# Nanobody substitutions against a SpoIIAA-like protein

The target is a SpoIIAA-like protein from Micromonosporaceae: MITKIGQEGNVLGYEVAGKLTEQEYHDLYRELRAVIAEYGSVSVLGRLPDDSLPGMGLSAIDDRLRFAREHLTDIDRAAVVGGNRVAEWVTRASDTMTPIELRHFHAGAEQQAWDWLRRARPV

Starting nanobody, numbered sequentially along the chain: EVQLVESGGGLVQPGGSLRLSCVGSGRIFRFFIMGWYRQAPGQEPEFLARIFNDGSTDYADSVKGRFTISRDLAKSTVYLQMDYLKPEDTAVYYCNAFLIVLGISAWGQGTQVTVSS

Co-folded model of the target and the binder:
């Protein structure tokens, strides 16, 4: 289940709990594409209240790489708000040379995540 | 256009070894957490191994010490070395690519491994 929790310009926030359906992924990617079209880029906050990562499900084979292939360089920053398990995964995933800046924030620091995502756009 | 292609499956005797390969296309391969899963008929899918972007690895207890995940970033390939194979290891084996930023996941078509005398 995915719920939009806020937007400030090209910064989009979502809460993600449990598994996402194909329709939910489609709606997310449509919104990301629309923001990229309007602003040239997008930054994303993901709130993970279950301390678990979406899209790791063992359901039927699913190829969603087209969005990443088309738009990976259009994402400026990604903030992941979650507990210690999410923090561990973000740390181990951060040894890449991707243009996306990836950072973890604990639930008590979610406002700092929003502030950090906004700073990707100098005034 | 971005694909994961598994190979190396087949028929092997108990106690034998196989090396599975999963070739990814595209220059973004190194950005993904790569993993191996399996599913036997009538069973739930089972996590086996994963390798993170920093090179660290996780293994399921059921295969620890017998299976080894590795990768060759220059060839966009992840491997699963399977030693001391047992009839219980008979399943379809799947390669997985996961990009944490957007929860993007991709799976290969699967390769059959059969351990039988």
């Amino acid at each position: 289940m995915i719920t939009k929790i806020g937007q400030e310009g090209n910064v989009l926030g979502y809460e993600v709990a449990g598994k996402l359906t194909e329709q939910e992924y489609h709606d997310l990617y449509r919104e990301l594409r629309a923001v990229i079209a309007e602003y040239g880029s997008v930054s994303v906050l993901g709130r993970l209240p279950d301390d678990s990562l979406p899209g790791m499900g063992l359901s039927a084979i699913d190829d969603r790489l087209r969005f990443a292939r088309e738009h990976l360089t259009d994402i400026d920053r990604a903030a992941v708000v979650g507990g210690n398990r999410v923090a561990e995964w973000v740390t181990r995933a951060s040894d890449t040379m991707t243009p996306i800046e990836l950072r973890h924030f604990h639930a008590g620091a979610e406002q700092q995540a929003w502030d950090w995502l906004r700073r990707a756009r100098p005034v | 256009e971005v694909q994961l292609v598994e190979s190396g499956g087949g028929l092997v005797q108990p106690g034998g070894s196989l090396r599975l390969s999963c070739v990814g296309s595209g220059r973004i391969f190194r950005f993904f957490i790569m993993g191996w899963y399996r599913q036997a008929p009538g069973q739930e899918p089972e996590f086996l191994a994963r390798i993170f972007n920093d090179g660290s690895t996780d293994y399921a207890d059921s295969v620890k010490g017998r299976f080894t995940i590795s990768r060759d970033l220059a060839k966009s390939t992840v491997y699963l070395q399977m030693d001391y194979l047992k009839p219980e290891d008979t399943a379809v084996y799947y390669c997985n690519a996961f990009l944490i930023v957007l929860g993007i996941s991709a799976w290969g078509q699967g390769t059959q491994v059969t351990v039988s005398s």

All structures and binding outcomes here are predictions from modeled interfaces, not measurements.

## The CDR2 edge and the CDR3 loop

Round 1 tries D58->Y in the binder's CDR2, and predicted binding is far weaker. D58 forms a salt bridge with target R92, which a neutral tyrosine cannot replace. Losing that charge pair is a plausible cause, but the variant cannot be placed reliably on the target. The starting design remains the baseline.

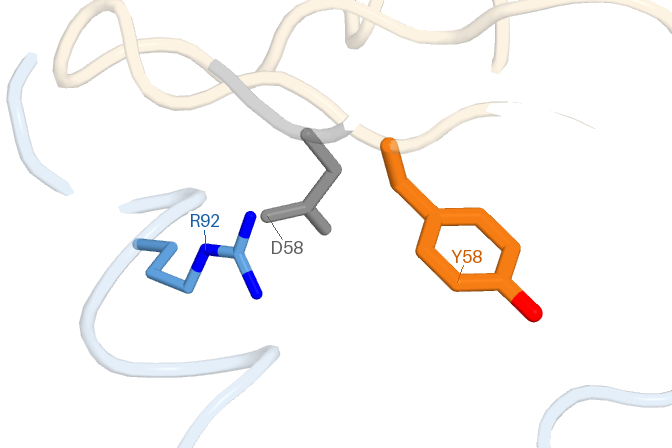
D58->Y near target R92, with the old side chain in gray, the new one in orange and target residues in blue. Here and below, any dashes link polar atoms that lie close in one sampled model; only those that persist from model to model count as bonds in the text.

Round 2 combines F31->Y in CDR1 with F98->L and S105->E in CDR3, giving a poorer predicted binder. Y31 keeps target L72 and T98 and adds M97 and P99. Binder position 98 leaves target L53, G55 and M56 for W89, while E105 settles against target M56. The pose also shifts, so no single substitution can be blamed. None is kept.

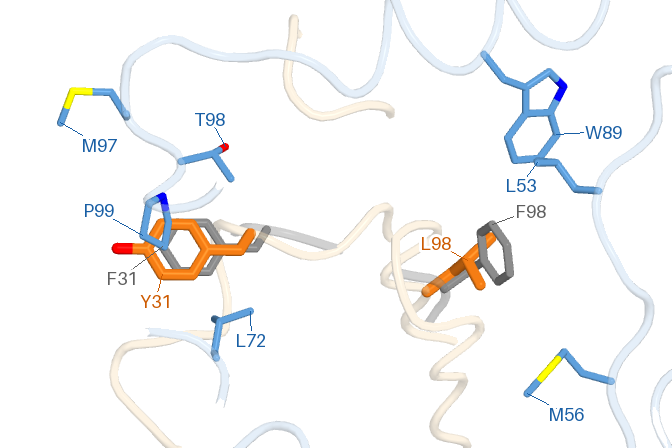
F31->Y and F98->L with target L53, M56, L72, W89, M97, T98 and P99.

Round 3 brings D54->N in CDR2 together with F98->I and G103->L in CDR3, and the design is predicted to bind more tightly. N54 retains the aspartate's packing and backbone hydrogen bond with target R92. As the pose shifts, I98 trades the target's L53 patch for W89. L103 keeps the glycine's backbone hydrogen bond to target Y25 and adds a side chain that nestles among V16, L20, Y25 and P54. Filling that hydrophobic pocket looks useful, though this round cannot separate the three effects. All three enter the baseline.

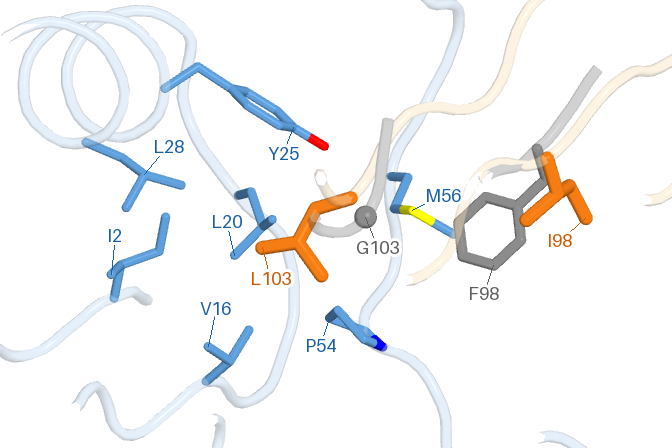
G103->L and F98->I with target I2, V16, L20, Y25, L28, P54 and M56.

Round 4 makes V101->D in CDR3, and predicted binding is much weaker. The valine sits against target I75, A78 and I100, whereas aspartate only grazes A78. Binder R50 and I98 also lose target W89. A carboxylate is probably costly to bury in such a nonpolar spot, and a new salt bridge from binder E44 to target K19 does not compensate. V101 stays.

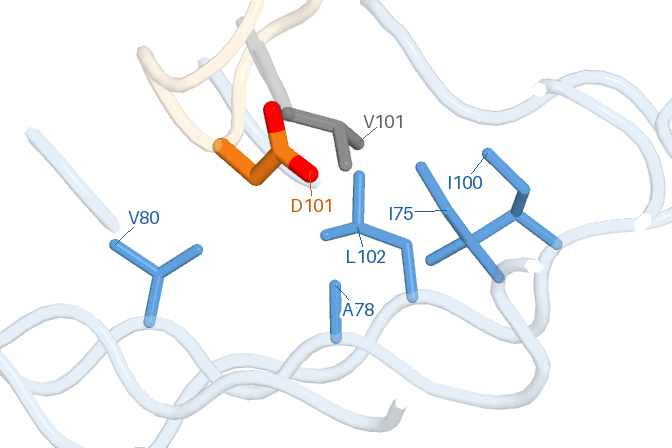
V101->D with target I75, A78, V80, I100 and L102.

## Loop positions facing target R69, L72 and R92

Round 5 tests I28->P in CDR1. The result is a far poorer predicted binder, so it is dropped. Isoleucine rests on target R69, while proline contacts L72 instead. Proline also restricts the backbone, which may distort the loop.

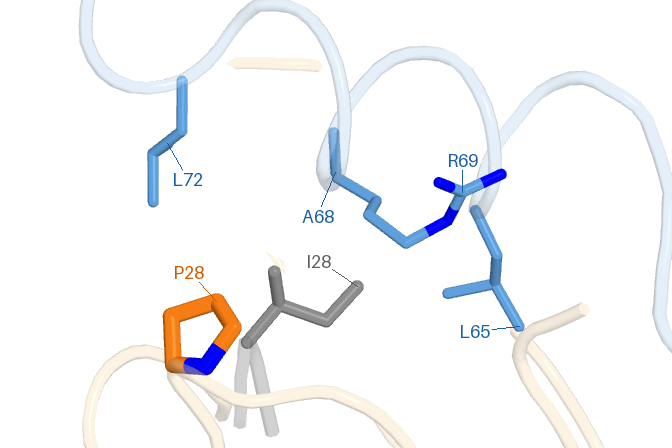
I28->P with target L65, A68, R69 and L72.

With L99->G in CDR3, round 6 is predicted to bind more weakly. The leucine only brushes target A68 and L72, and glycine makes no consistent contact. Binder T57 also loses its backbone hydrogen bond to target R92. Since so little direct contact is lost at 99, the leucine may help mainly by holding the loop's shape. It is retained.

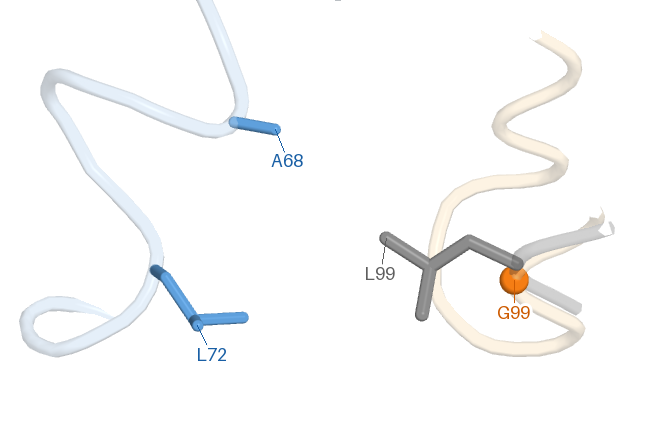
L99->G with target A68 and L72.

In round 7, S56->R in CDR2 leaves predicted binding far weaker. The small serine hydrogen-bonds to target R92. Arginine would put bulk and a like charge beside that residue, a likely problem, although there is no trustworthy pose to confirm it. The baseline is unchanged.

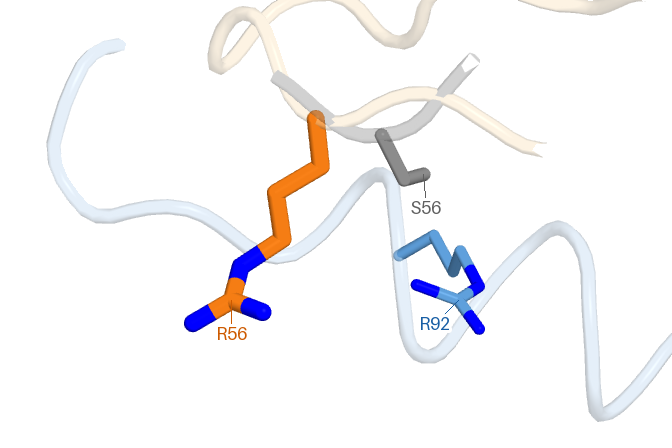
S56->R with target R92.

Round 8 tries I28->E in CDR1, which makes a poorer predicted binder. Like isoleucine, glutamate lies against target R69, but no salt bridge appears despite the opposite charges. Taken with the proline result, this suggests that the site prefers a nonpolar side chain on an ordinary backbone. I28 stays.

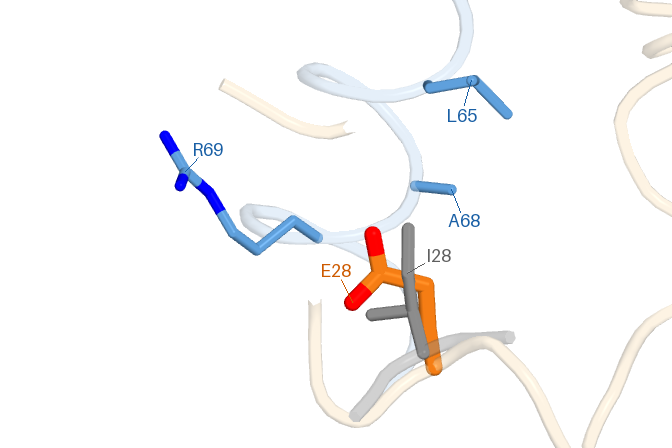
I28->E with target L65, A68 and R69.

## The aromatic side chains of CDR1 and CDR2

Round 9 makes F31->Y alone, and predicted binding is stronger. Both rings lie against target L72, T98 and P99, and no new hydrogen bond appears, so the contacts do not explain the gain. Y31 joins the baseline. Its presence in round 2 shows how a helpful substitution can be hidden by its companions.

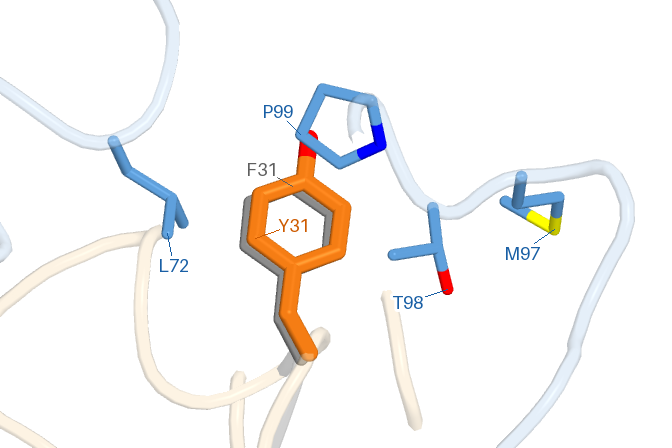
F31->Y with target L72, M97, T98 and P99.

Round 10 changes CDR2 with F52->L, and this design is predicted to bind far more weakly. The phenylalanine stacks against target W89 and R92, while the leucine variant yields no dependable pose. A flat aromatic face probably suits the tryptophan ring and the arginine in a way that leucine cannot match. F52 is kept.

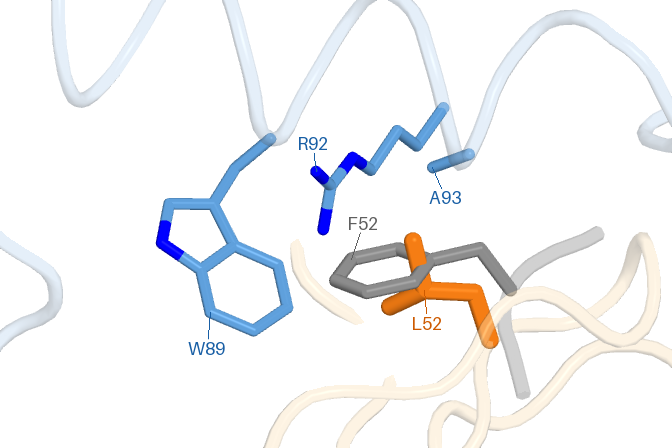
F52->L with target W89, R92 and A93.

F32->Y in CDR1, tested in round 11, gives a much poorer predicted binder. Either ring contacts target L65, but binder F29 loses L65 and binder L103 loses its packing on target Y25. Framework W107 gains contact with target G57. The hydroxyl may be hard to accommodate here, disturbing the fit elsewhere. The substitution that helps one position earlier is therefore not kept at 32.

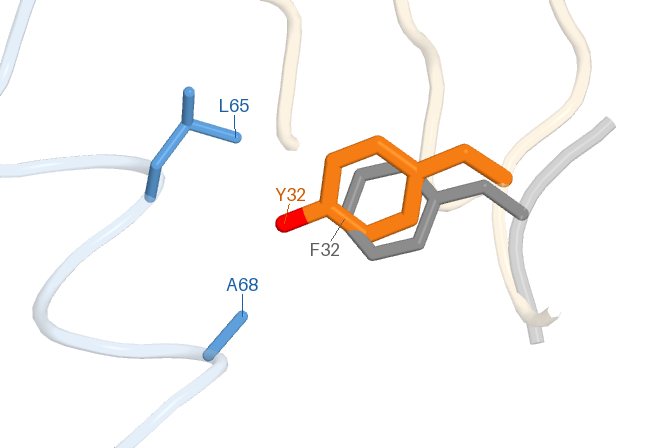
F32->Y with target L65 and A68.

Round 12 tries Y31->D, and predicted binding is far weaker. Aspartate holds on to target L72 but gives up T98 and P99. Nearby, binder I28 loses target A68 and R69, and binder F29 loses L65. A ring at 31 seems to span this surface and support the rest of CDR1 better than a short acid does. Y31 remains.

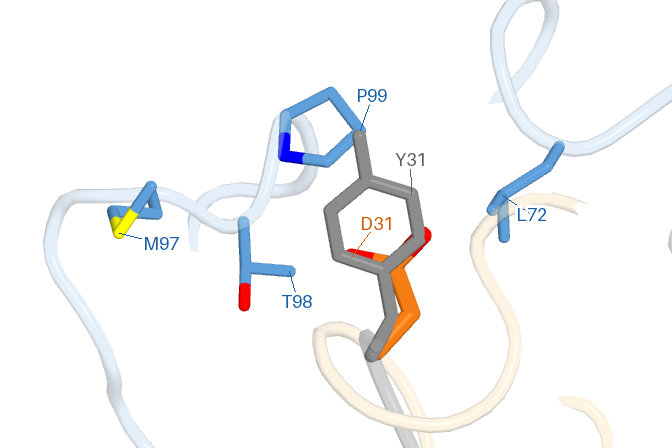
Y31->D with target L72, M97, T98 and P99.

## CDR3 and its CDR1 neighbors

Round 13 combines F29->L in CDR1 with I104->L and S105->G in CDR3. The design is predicted to bind much more weakly. L29 no longer reaches target L65, and G105 has only slight contact with target M56, where serine was packed. L104 keeps target R64 and adds Y29, F67 and A68, but binder L102 loses its backbone hydrogen bond to Y29. Wider contact at one position does not rescue the set, and the individual effects are unknown. All three are discarded.

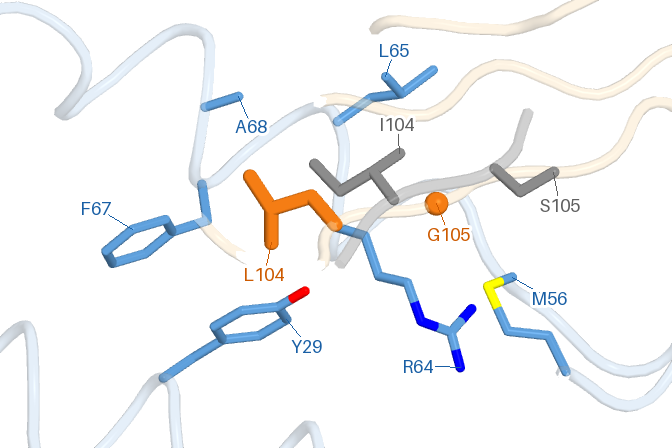
I104->L and S105->G with target Y29, M56, R64, L65, F67 and A68.

Round 14 joins Y31->D with the CDR3 substitutions I98->W and A106->I, producing a far poorer predicted binder. In a shifted pose, D31 keeps target T98 and P99 but loses L72. W98 contacts target M56 instead of W89, and I106 adds target A68 to L65. Y31->D is already damaging alone, so this says little about the other two. The baseline holds.

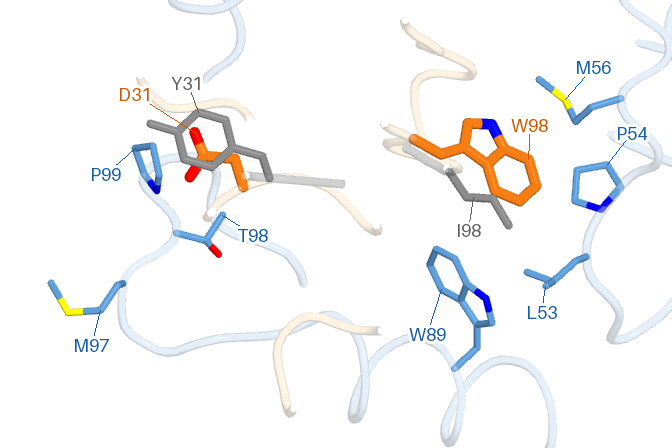
Y31->D and I98->W with target L53, P54, M56, W89, M97, T98 and P99.

Round 15 tests S105->K in CDR3, and the design is predicted to bind more tightly. Lysine keeps the serine's contact with target M56 and extends to L58. It forms no salt bridge, so its long hydrocarbon stem may be what helps. The framework adjusts too: binder Q3 gains a hydrogen bond to target D62 and contact with L65, while binder V2 and A106 leave L65. K105 enters the baseline.

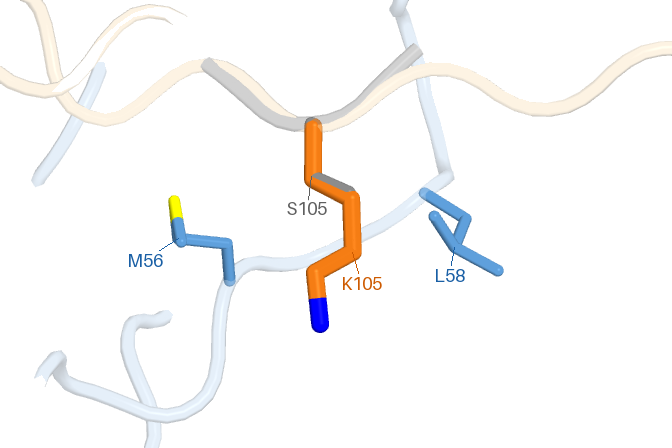
S105->K with target M56 and L58.

Round 16 makes the reversion L103->G, and predicted binding is much weaker. The backbone hydrogen bond to target Y25 survives, but the packing against V16, L20, Y25, P54 and M56 disappears. This isolates one substitution from round 3 and supports the idea that filling the pocket matters. L103 stays.

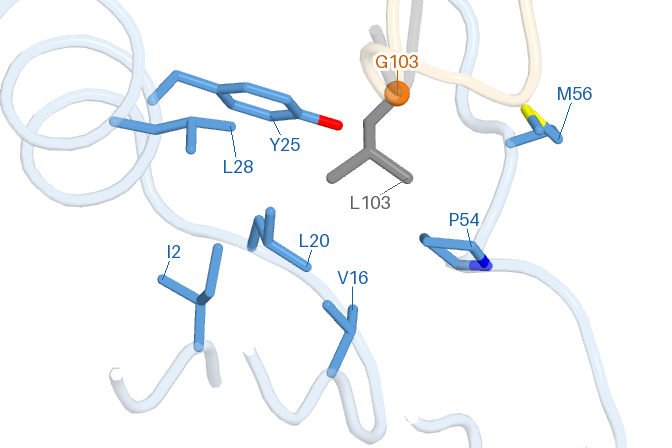
L103->G with target I2, V16, L20, Y25, L28, P54 and M56.

## The whole interface

The best design comes from round 15 and carries F31->Y, D54->N, F98->I, G103->L and S105->K. Its modeled interface is confident, and it is a far better predicted binder than the start.

Its sequence is: EVQLVESGGGLVQPGGSLRLSCVGSGRIFRYFIMGWYRQAPGQEPEFLARIFNNGSTDYADSVKGRFTISRDLAKSTVYLQMDYLKPEDTAVYYCNAILIVLLIKAWGQGTQVTVSS

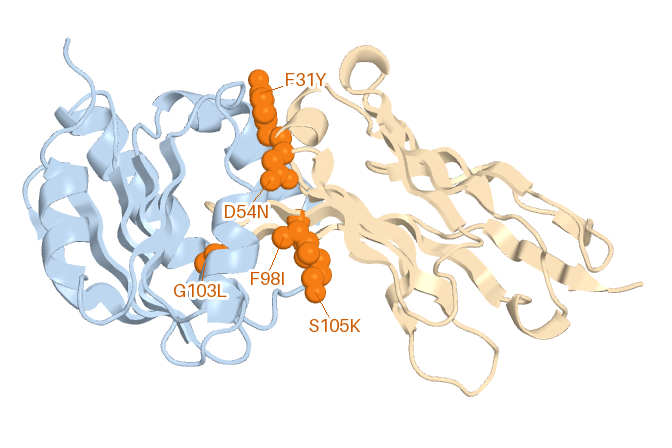
The final complex, with the target in pale blue, the binder in pale orange and side chains that differ from the start as orange spheres.

In CDR3, the predictions favor hydrophobic anchors: leucine at 103 for the pocket around target V16, L20 and Y25, and valine at 101 against target I75, A78 and I100. They also favor leucine over glycine at 99, and a long lysine at 105 across target M56 and L58. N54 in CDR2 and I98 in CDR3 are compatible with this interface, but neither is tested alone.

Around target W89 and R92, the predictions favor an aromatic F52, a small hydrogen-bonding S56 and an acidic D58 in CDR2. In CDR1, they favor I28 against target R69, Y31 across target L72, T98 and P99, and F32 on target L65.

The substitutions to avoid, by these predictions, are acids at binder positions 28, 31 and 101, proline at 28, tyrosine at 32 or 58, leucine at 52, arginine at 56 and glycine at 99 or 103.